# Editing a minibinder against a Frigoribacterium DUF3060 protein

The binder covered a stretch of β-strands and loops on the DUF3060 domain-containing protein from Frigoribacterium, a surface of valines, threonines and prolines interspersed with acidic side chains.

Target sequence: MTRRLSRTLGTLAVLAAALTTTGCTPGDDDATSAPTAPPETVEVTETVYGECVDGVATIVADDLDGPFDLGDCASVSIVGVDGSITLGEVEQLVLEGDRNTVVVADVGRVAFGGNGNTVEHGGDEPEVVDEGDDNTVTPTG

Starting binder, 66 residues: NYEYFRVIIIIMHNGKVVREITFRIRKYKGMTRRDVRREAQYYYDYYYEKYAKNNPGYRIYLKITQ

Predicted structure:
Amino acid sequence: MTRRLSRTLGTLAVLAAALTTTGCTPGDDDATSAPTAPPETVEVTETVYGECVDGVATIVADDLDGPFDLGDCASVSIVGVDGSITLGEVEQLVLEGDRNTVVVADVGRVAFGGNGNTVEHGGDEPEVVDEGDDNTVTPTG
Amino acid sequence: NYEYFRVIIIIMHNGKVVREITFRIRKYKGMTRRDVRREAQYYYDYYYEKYAKNNPGYRIYLKITQ
Repeated sequence: MTRRLSRTLGTLAVLAAALTTTGCTPGDDDATSAPTAPPETVEVTETVYGECVDGVATIVADDLDGPFDLGDCASVSIVGVDGSITLGEVEQLVLEGDRNTVVVADVGRVAFGGNGNTVEHGGDEPEVVDEGDDNTVTPTG
Repeated sequence: NYEYFRVIIIIMHNGKVVREITFRIRKYKGMTRRDVRREAQYYYDYYYEKYAKNNPGYRIYLKITQ
């Protein structure tokens, strides 16, 4: 009996973090307790995923049927897993998902929120902020 | 000088986005992107429990922007 617990996708490793429910006001005006109940709204989104609109694109990697080429876009966010994405000129690239492979002609900044992602870039070395694991940024040979 | 980060929860059901929910998290002095992701995780967990925990047709995604 094989129990496939999960796809080890984006889950839970971070269980418990310290919730700071009490504000520390004396001597630090910027302290914040963050337990805000999320608003619940019923919204039908107007966002067009997989397209660059006004310099912004969001790509849901899980929905791609093979390699996907967006072209140029100033700000690109990739969510989901196992995508193969080609980009042109990008100012900011954010990989929130996992195991995505990105080839970009030129990029100014790359940020990783997920894990196991690979970015191959042309042009100059980008600024990188890597908050995940097993992420790679490599110049194109 | 930026005043907040935007945290977007994207809810997909059977390959179709059915909700997009935006929260704003005020920037504080010394706040890092890691701090923002930690707070965003609480919102993600809430909607995961609400939609996806017992229904494998749902997918929940997190996006953070300014």

The binder met this surface with three strands and a helix. Each candidate carried several script-chosen edits to the parent sequence, meaning the best design up to that point. All structures and changes in binding were computed; none was measured.

## Candidate 1

I21V, Y61A and K63R came first. Binder Tyr61 lay against target Val60, Asp62, Val79 and Gly80 and hydrogen-bonded to Asp62; Lys63 bonded to target Thr58. The candidate ranked lower. In a shifted pose, Arg63 kept its bond but Ala61 reached only Val79, so losing the ring probably mattered.

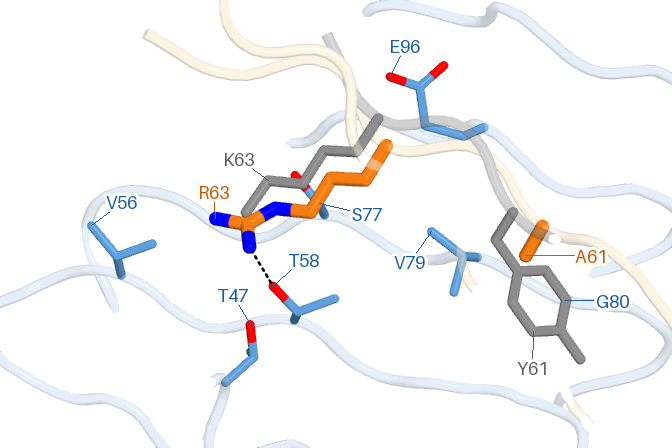
K63R and Y61A are shown near target Thr58 and Val79, with old side chains gray, new ones orange and target residues blue. The close-ups each come from a single predicted structure, whose polar contacts are dashed; the text goes by what most predictions agree on, which may be fewer bonds.

## Candidate 2

E20Q, R33Q, Y42R and Y47L were combined. Binder Glu20 hydrogen-bonded to target Thr45, Thr47 and Tyr49, Arg33 paired with target Glu96, and Tyr47 rested on target Pro38. Binding was predicted to weaken greatly. No reliable complex emerged, leaving the cause unresolved.

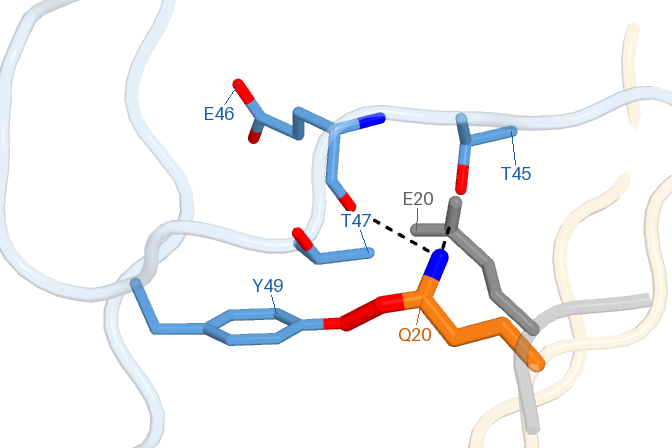
E20Q appears beside target Thr45, Thr47 and Tyr49.

## Candidate 3

Y43R, Y61L and L62V replaced the tyrosines on target Pro38 and Asp62, and a leucine grazing target Val79 and Glu96. This design ranked lower. Its placement was uncertain, although losing aromatic surface was a plausible cost.

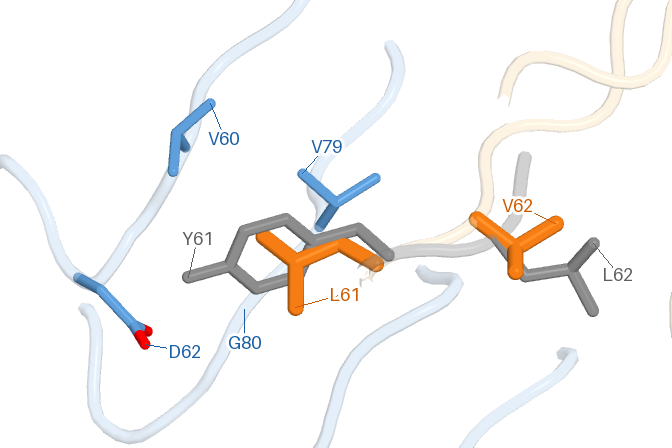
Y61L and L62V are drawn with target Val60, Asp62 and Val79.

## Candidate 4

E20H, Y44L and R59Q changed the hydrogen-bonding glutamate, a tyrosine without a steady partner and an arginine brushing target Asp62. Predicted binding weakened. Binder His20 bonded only to target Tyr49, suggesting that an imidazole could not serve several hydroxyls as the carboxylate had.

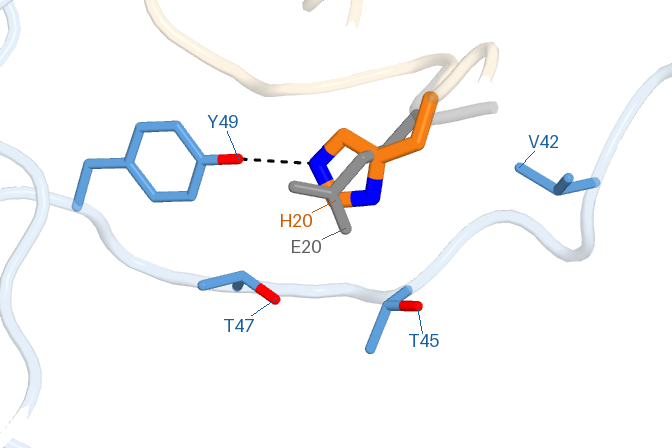
E20H is shown with target Thr45, Thr47 and Tyr49.

## Candidate 5

Among the residues changed by K29R, R34F and R59P, only binder Arg34 was well engaged, lying against target Glu131 and bonding to it through the backbone. The candidate ranked far lower. No dependable pose explained why, though proline may have disrupted the third strand.

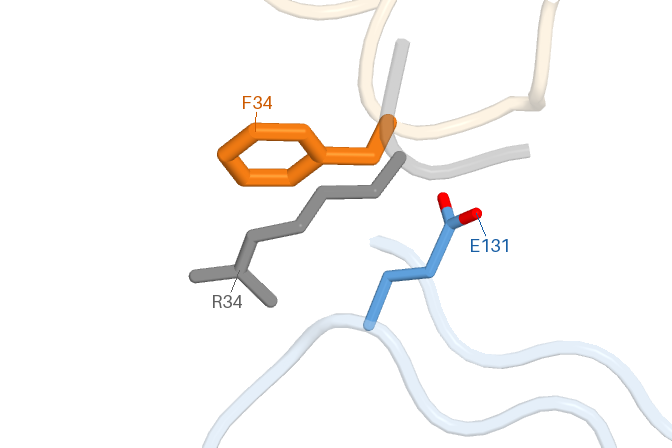
R34F appears with target Glu131.

## Candidate 6

M12K, E20Y and L62H altered the methionine on target Val60, the glutamate at target Tyr49 and the lightly engaged leucine. The set was predicted to weaken binding sharply. The binder could not be placed with confidence; losing the carboxylate was one possible reason.

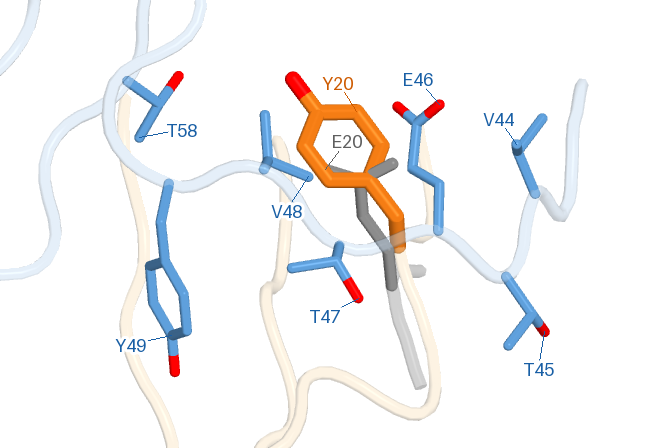
E20Y is drawn near target Thr45, Thr47 and Tyr49.

## Candidate 7

R33G, R37Y and Y61F replaced side chains bonded to target Glu96, the Gly113 backbone and Asp62, respectively. The result ranked far lower. With no trustworthy pose, the loss of the tyrosine hydroxyl could not be separated from the loss of the arginines.

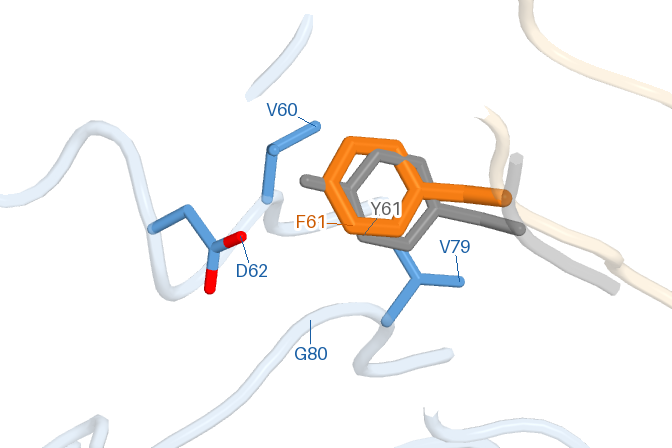
Y61F appears with target Val60, Asp62 and Val79.

## Candidate 8

F23V, R33K and R34P changed the phenylalanine on target Pro38 and the arginines at target Glu96 and Glu131. Binding was predicted to weaken. The binder moved: Val23 met target Pro39, Lys33 made no salt bridge and Pro34 had no steady contact. Proline lacks an amide hydrogen, which may explain the missing backbone bond.

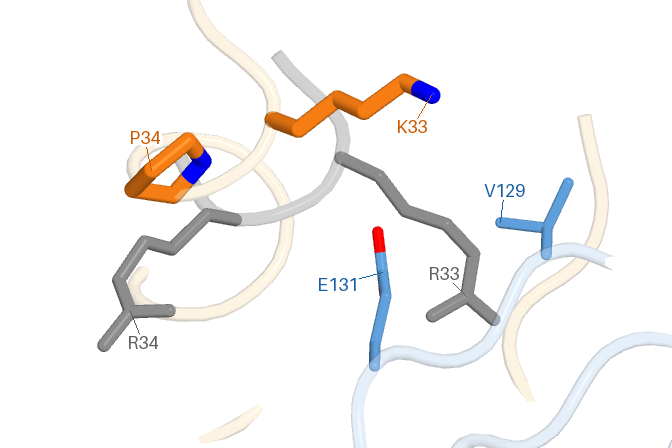
R33K and R34P are shown near target Val129 and Glu131, with the old binder superposed on the new pose.

## Candidate 9

M12H, F23L and R24D replaced the residues on target Val60 and Pro38, along with an unengaged arginine. This candidate ranked higher and became the parent sequence. In a shifted pose, His12 hydrogen-bonded to target Asp63, while Leu23 only skimmed the surface. Binder Arg37 traded target Gly113 for a salt bridge to Glu131, and Arg33 lost its bridge to target Glu96. The histidine's polar contact plausibly helped, but was not tested alone.

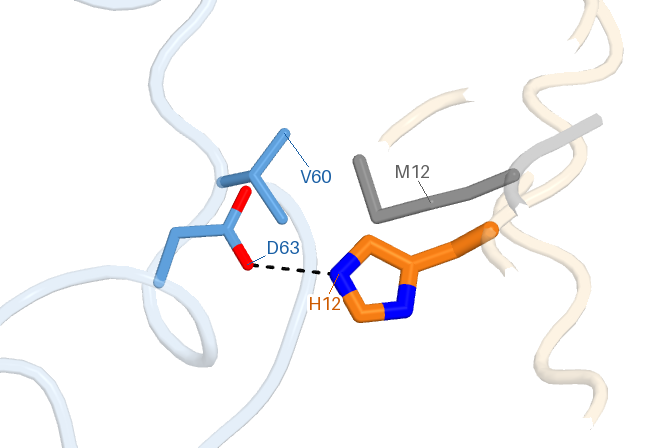
M12H is drawn with target Val60 and Asp63.

## Candidate 10

I10L, E20F, Y43F and I64F came together. Binder Ile10 and Glu20 both engaged target Tyr49, Tyr43 covered target Pro38, and the Ile64 backbone bonded to target Glu96. Predicted binding weakened greatly. No convincing complex formed, perhaps partly because phenylalanine could not replace the glutamate's hydrogen bonds.

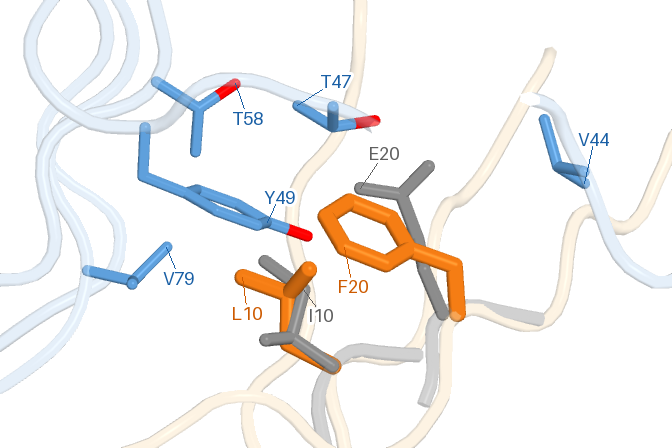
E20F and I10L appear near target Thr47 and Tyr49, with the variant superposed on the earlier design's pose.

## Candidate 11

F5W, R33M, R38N and I64V changed two unengaged residues, the backbone-bonded Ile64, and Arg33, now on target Val129 near the like charge of Arg109. The design ranked lower. The pose shifted, Val64 kept the backbone bond and Met33 merely grazed target Glu131. Lost packing may have outweighed any relief from repulsion.

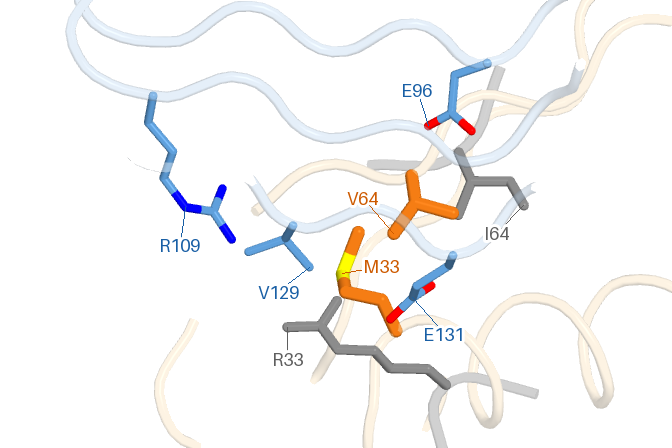
R33M and I64V are shown with target Glu96, Arg109, Val129 and Glu131.

## Candidate 12

V17P, Y42P and K50L replaced the valine on target Tyr49 and two helix residues brushing target Pro35, Thr36 and Glu40. Together they were predicted to strengthen binding, and all were carried forward. Pro17 lay against target Thr45 and Tyr49, and binder His12 gained packing against target Tyr49 and Val60. Binder Arg33 recovered its salt bridge as Arg37 lost its own. Pro42 and Leu50 made no steady contact, so closer packing around Tyr49 seemed a likelier explanation than any direct benefit from proline in a helix.

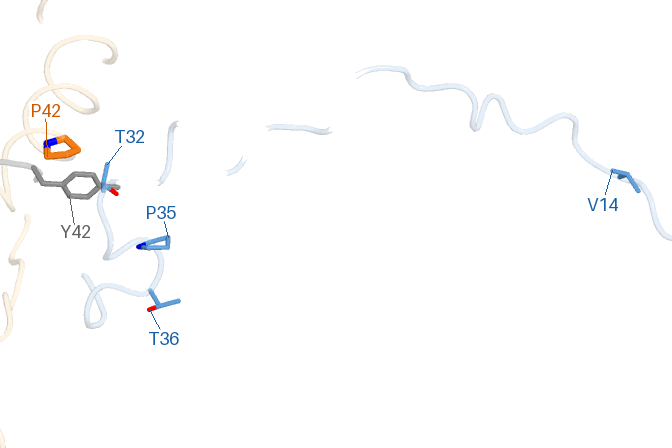
Y42P appears near target Pro35 and Thr36.

## Candidate 13

T22V, M31S, R34K and I64V followed. Binder Thr22 grazed target Glu40, Met31 had no steady partner, and Arg34 and Ile64 bonded to target Glu131 and Glu96. The candidate ranked higher, becoming the parent sequence. Val22 settled against target Glu43, Ser31 stayed unengaged, and Lys34 and Val64 retained the bonds made by their own backbones. Valine suits a strand, and its new contact may have contributed.

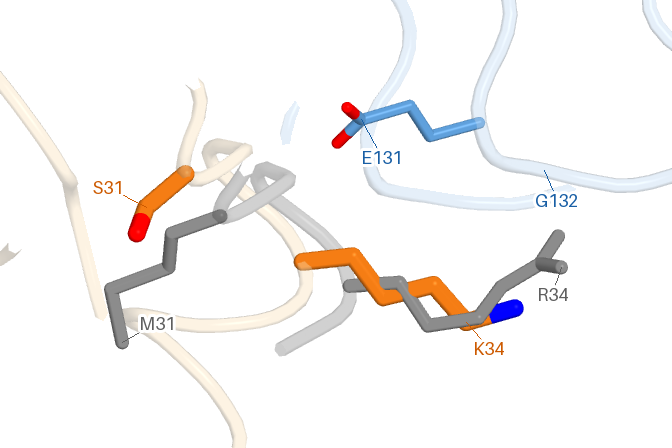
R34K and M31S are drawn with target Glu131 and Gly132.

## Candidate 14

H12M, E20Q and Y51R altered the histidine spanning target Tyr49, Val60 and Asp63, the glutamate bonded to target Thr47 and Tyr49, and an unengaged tyrosine. Binding was predicted to weaken. Met12 touched only Tyr49, and Gln20 no longer hydrogen-bonded to Thr47. Either loss could have been responsible.

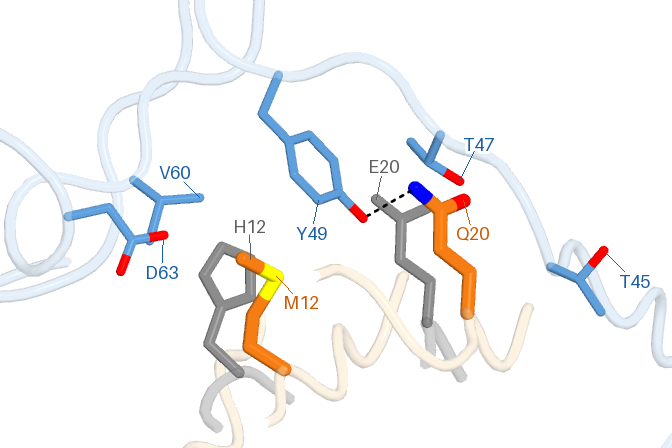
E20Q and H12M appear with target Thr47, Tyr49, Val60 and Asp63.

## Candidate 15

G15K, Q41M and A52V changed a loop glycine brushing target Asp63 and two helix residues without steady contacts. The ranking was essentially unchanged, and the parent sequence stayed. Lys15 formed a salt bridge to target Asp65 in a shifted pose, but such pairs may gain little when water competes for both charges.

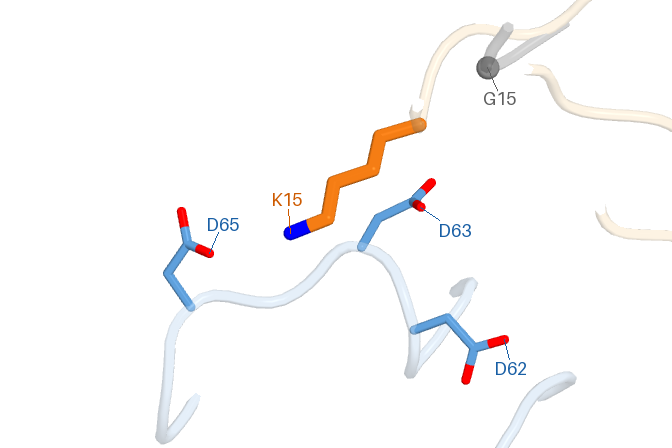
G15K is shown beside target Asp62, Asp63 and Asp65.

## Candidate 16

H12M, P17I and V64I replaced the histidine bonded to target Asp63, the proline on target Tyr49 and the valine at target Glu96. This combination ranked far lower. Ile17 and Ile64 preserved their predecessors' contacts, whereas Met12 retained only target Val60. That pointed toward the histidine, though the contacts did not explain the size of the drop.

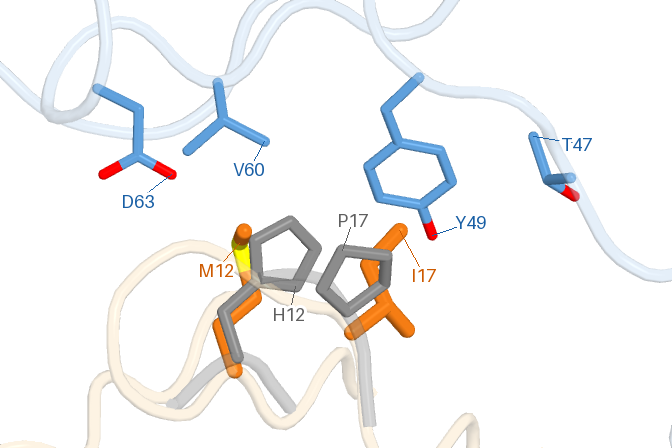
H12M and P17I are drawn with target Tyr49, Val60 and Asp63.

## Candidate 17

T32Y, R37Y and K63S were tried together. Binder Thr32 grazed target Glu131, Arg37 now bridged target Glu96 and Glu131, and Lys63 bonded to target Thr58. Predicted binding weakened markedly. The pose moved, and although both tyrosines made contacts, the salt bridges and the Thr58 bond disappeared. Removing two positive charges probably suited this acidic surface poorly.

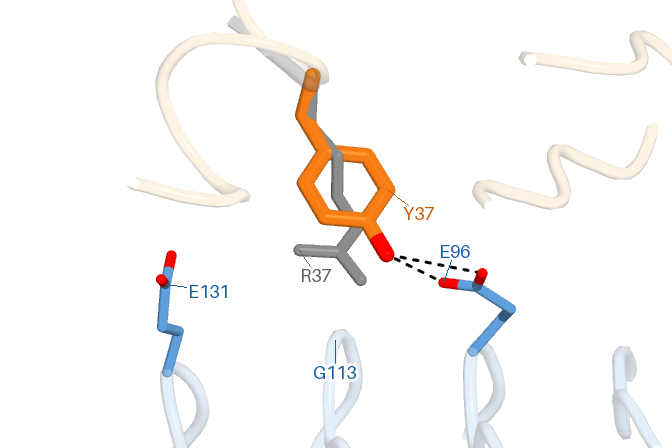
R37Y appears with target Glu96, Gly113 and Glu131.

## Candidate 18

H12K, R19K and R26H changed the histidine at target Asp63, an arginine skimming target Val42 and an unengaged arginine. The candidate ranked far lower. Lys12 formed a salt bridge to Asp63 and touched target Val60 but lost Tyr49, suggesting that charge could not substitute for the ring's fit.

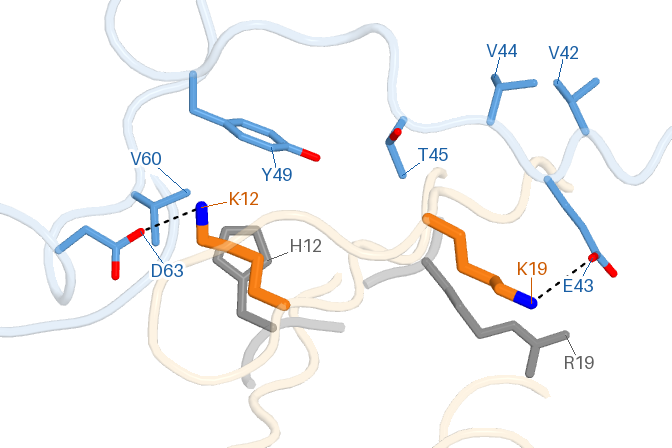
H12K and R19K are shown with target Val42, Tyr49, Val60 and Asp63.

## Candidate 19

V22R, Y61I and L62M replaced the valine on target Glu43, the tyrosine bonded to target Asp62 and its lightly engaged neighbour. The edits were predicted to weaken binding severely. No reliable pose was found, but the result was consistent with every earlier loss of binder Tyr61.

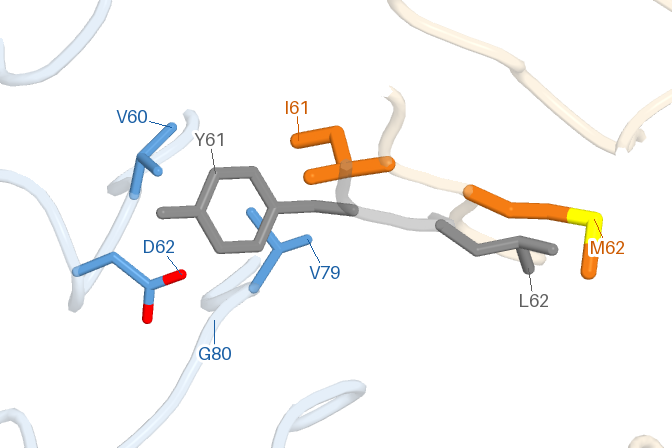
Y61I and L62M appear with target Val60, Asp62, Val79 and Gly80.

## What this target wants from a binder

Candidate 13 was the best design, ranking far higher than the start with a confidently predicted interface. It carried M12H, V17P, T22V, F23L, R24D, M31S, R34K, Y42P, K50L and I64V.

Final binder: NYEYFRVIIIIHHNGKPVREIVLDIRKYKGSTRKDVRREAQPYYDYYYELYAKNNPGYRIYLKVTQ

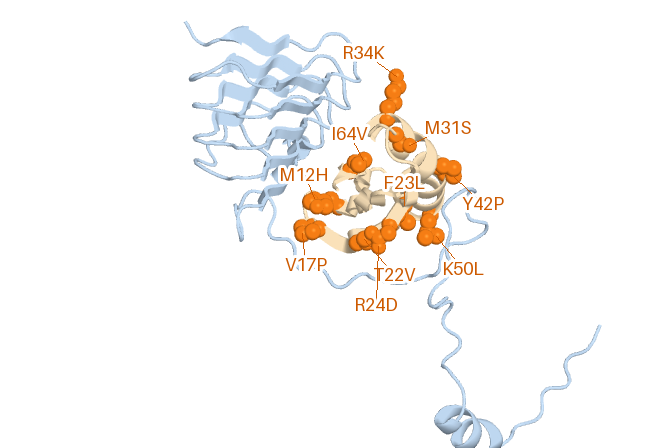
The final complex is shown with the target pale blue, the binder pale orange and side chains that differ from the start as orange spheres.

The predictions favored binder side chains that both packed and hydrogen-bonded: His12 across target Tyr49, Val60 and Asp63, Glu20 at the hydroxyls of target Thr47 and Tyr49, and Tyr61 over target Val60, Asp62, Val79 and Gly80. Nonpolar surface supported them, with Ile10 and Pro17 on target Tyr49, Val22 on target Glu43, and Tyr43, Tyr46 and Tyr47 around target Pro38. Long basic side chains suited binder position 37, facing target Glu96 and Glu131, and position 63, facing target Thr58. Binder positions 34 and 64 bonded through their backbones and tolerated conservative edits.

Because edits always came in groups, these assignments remained inferences. The predictions argued against replacing binder His12, Glu20 or Tyr61, stripping positive charge from the helix where it faced the glutamates, or counting on an added salt bridge alone to improve a design.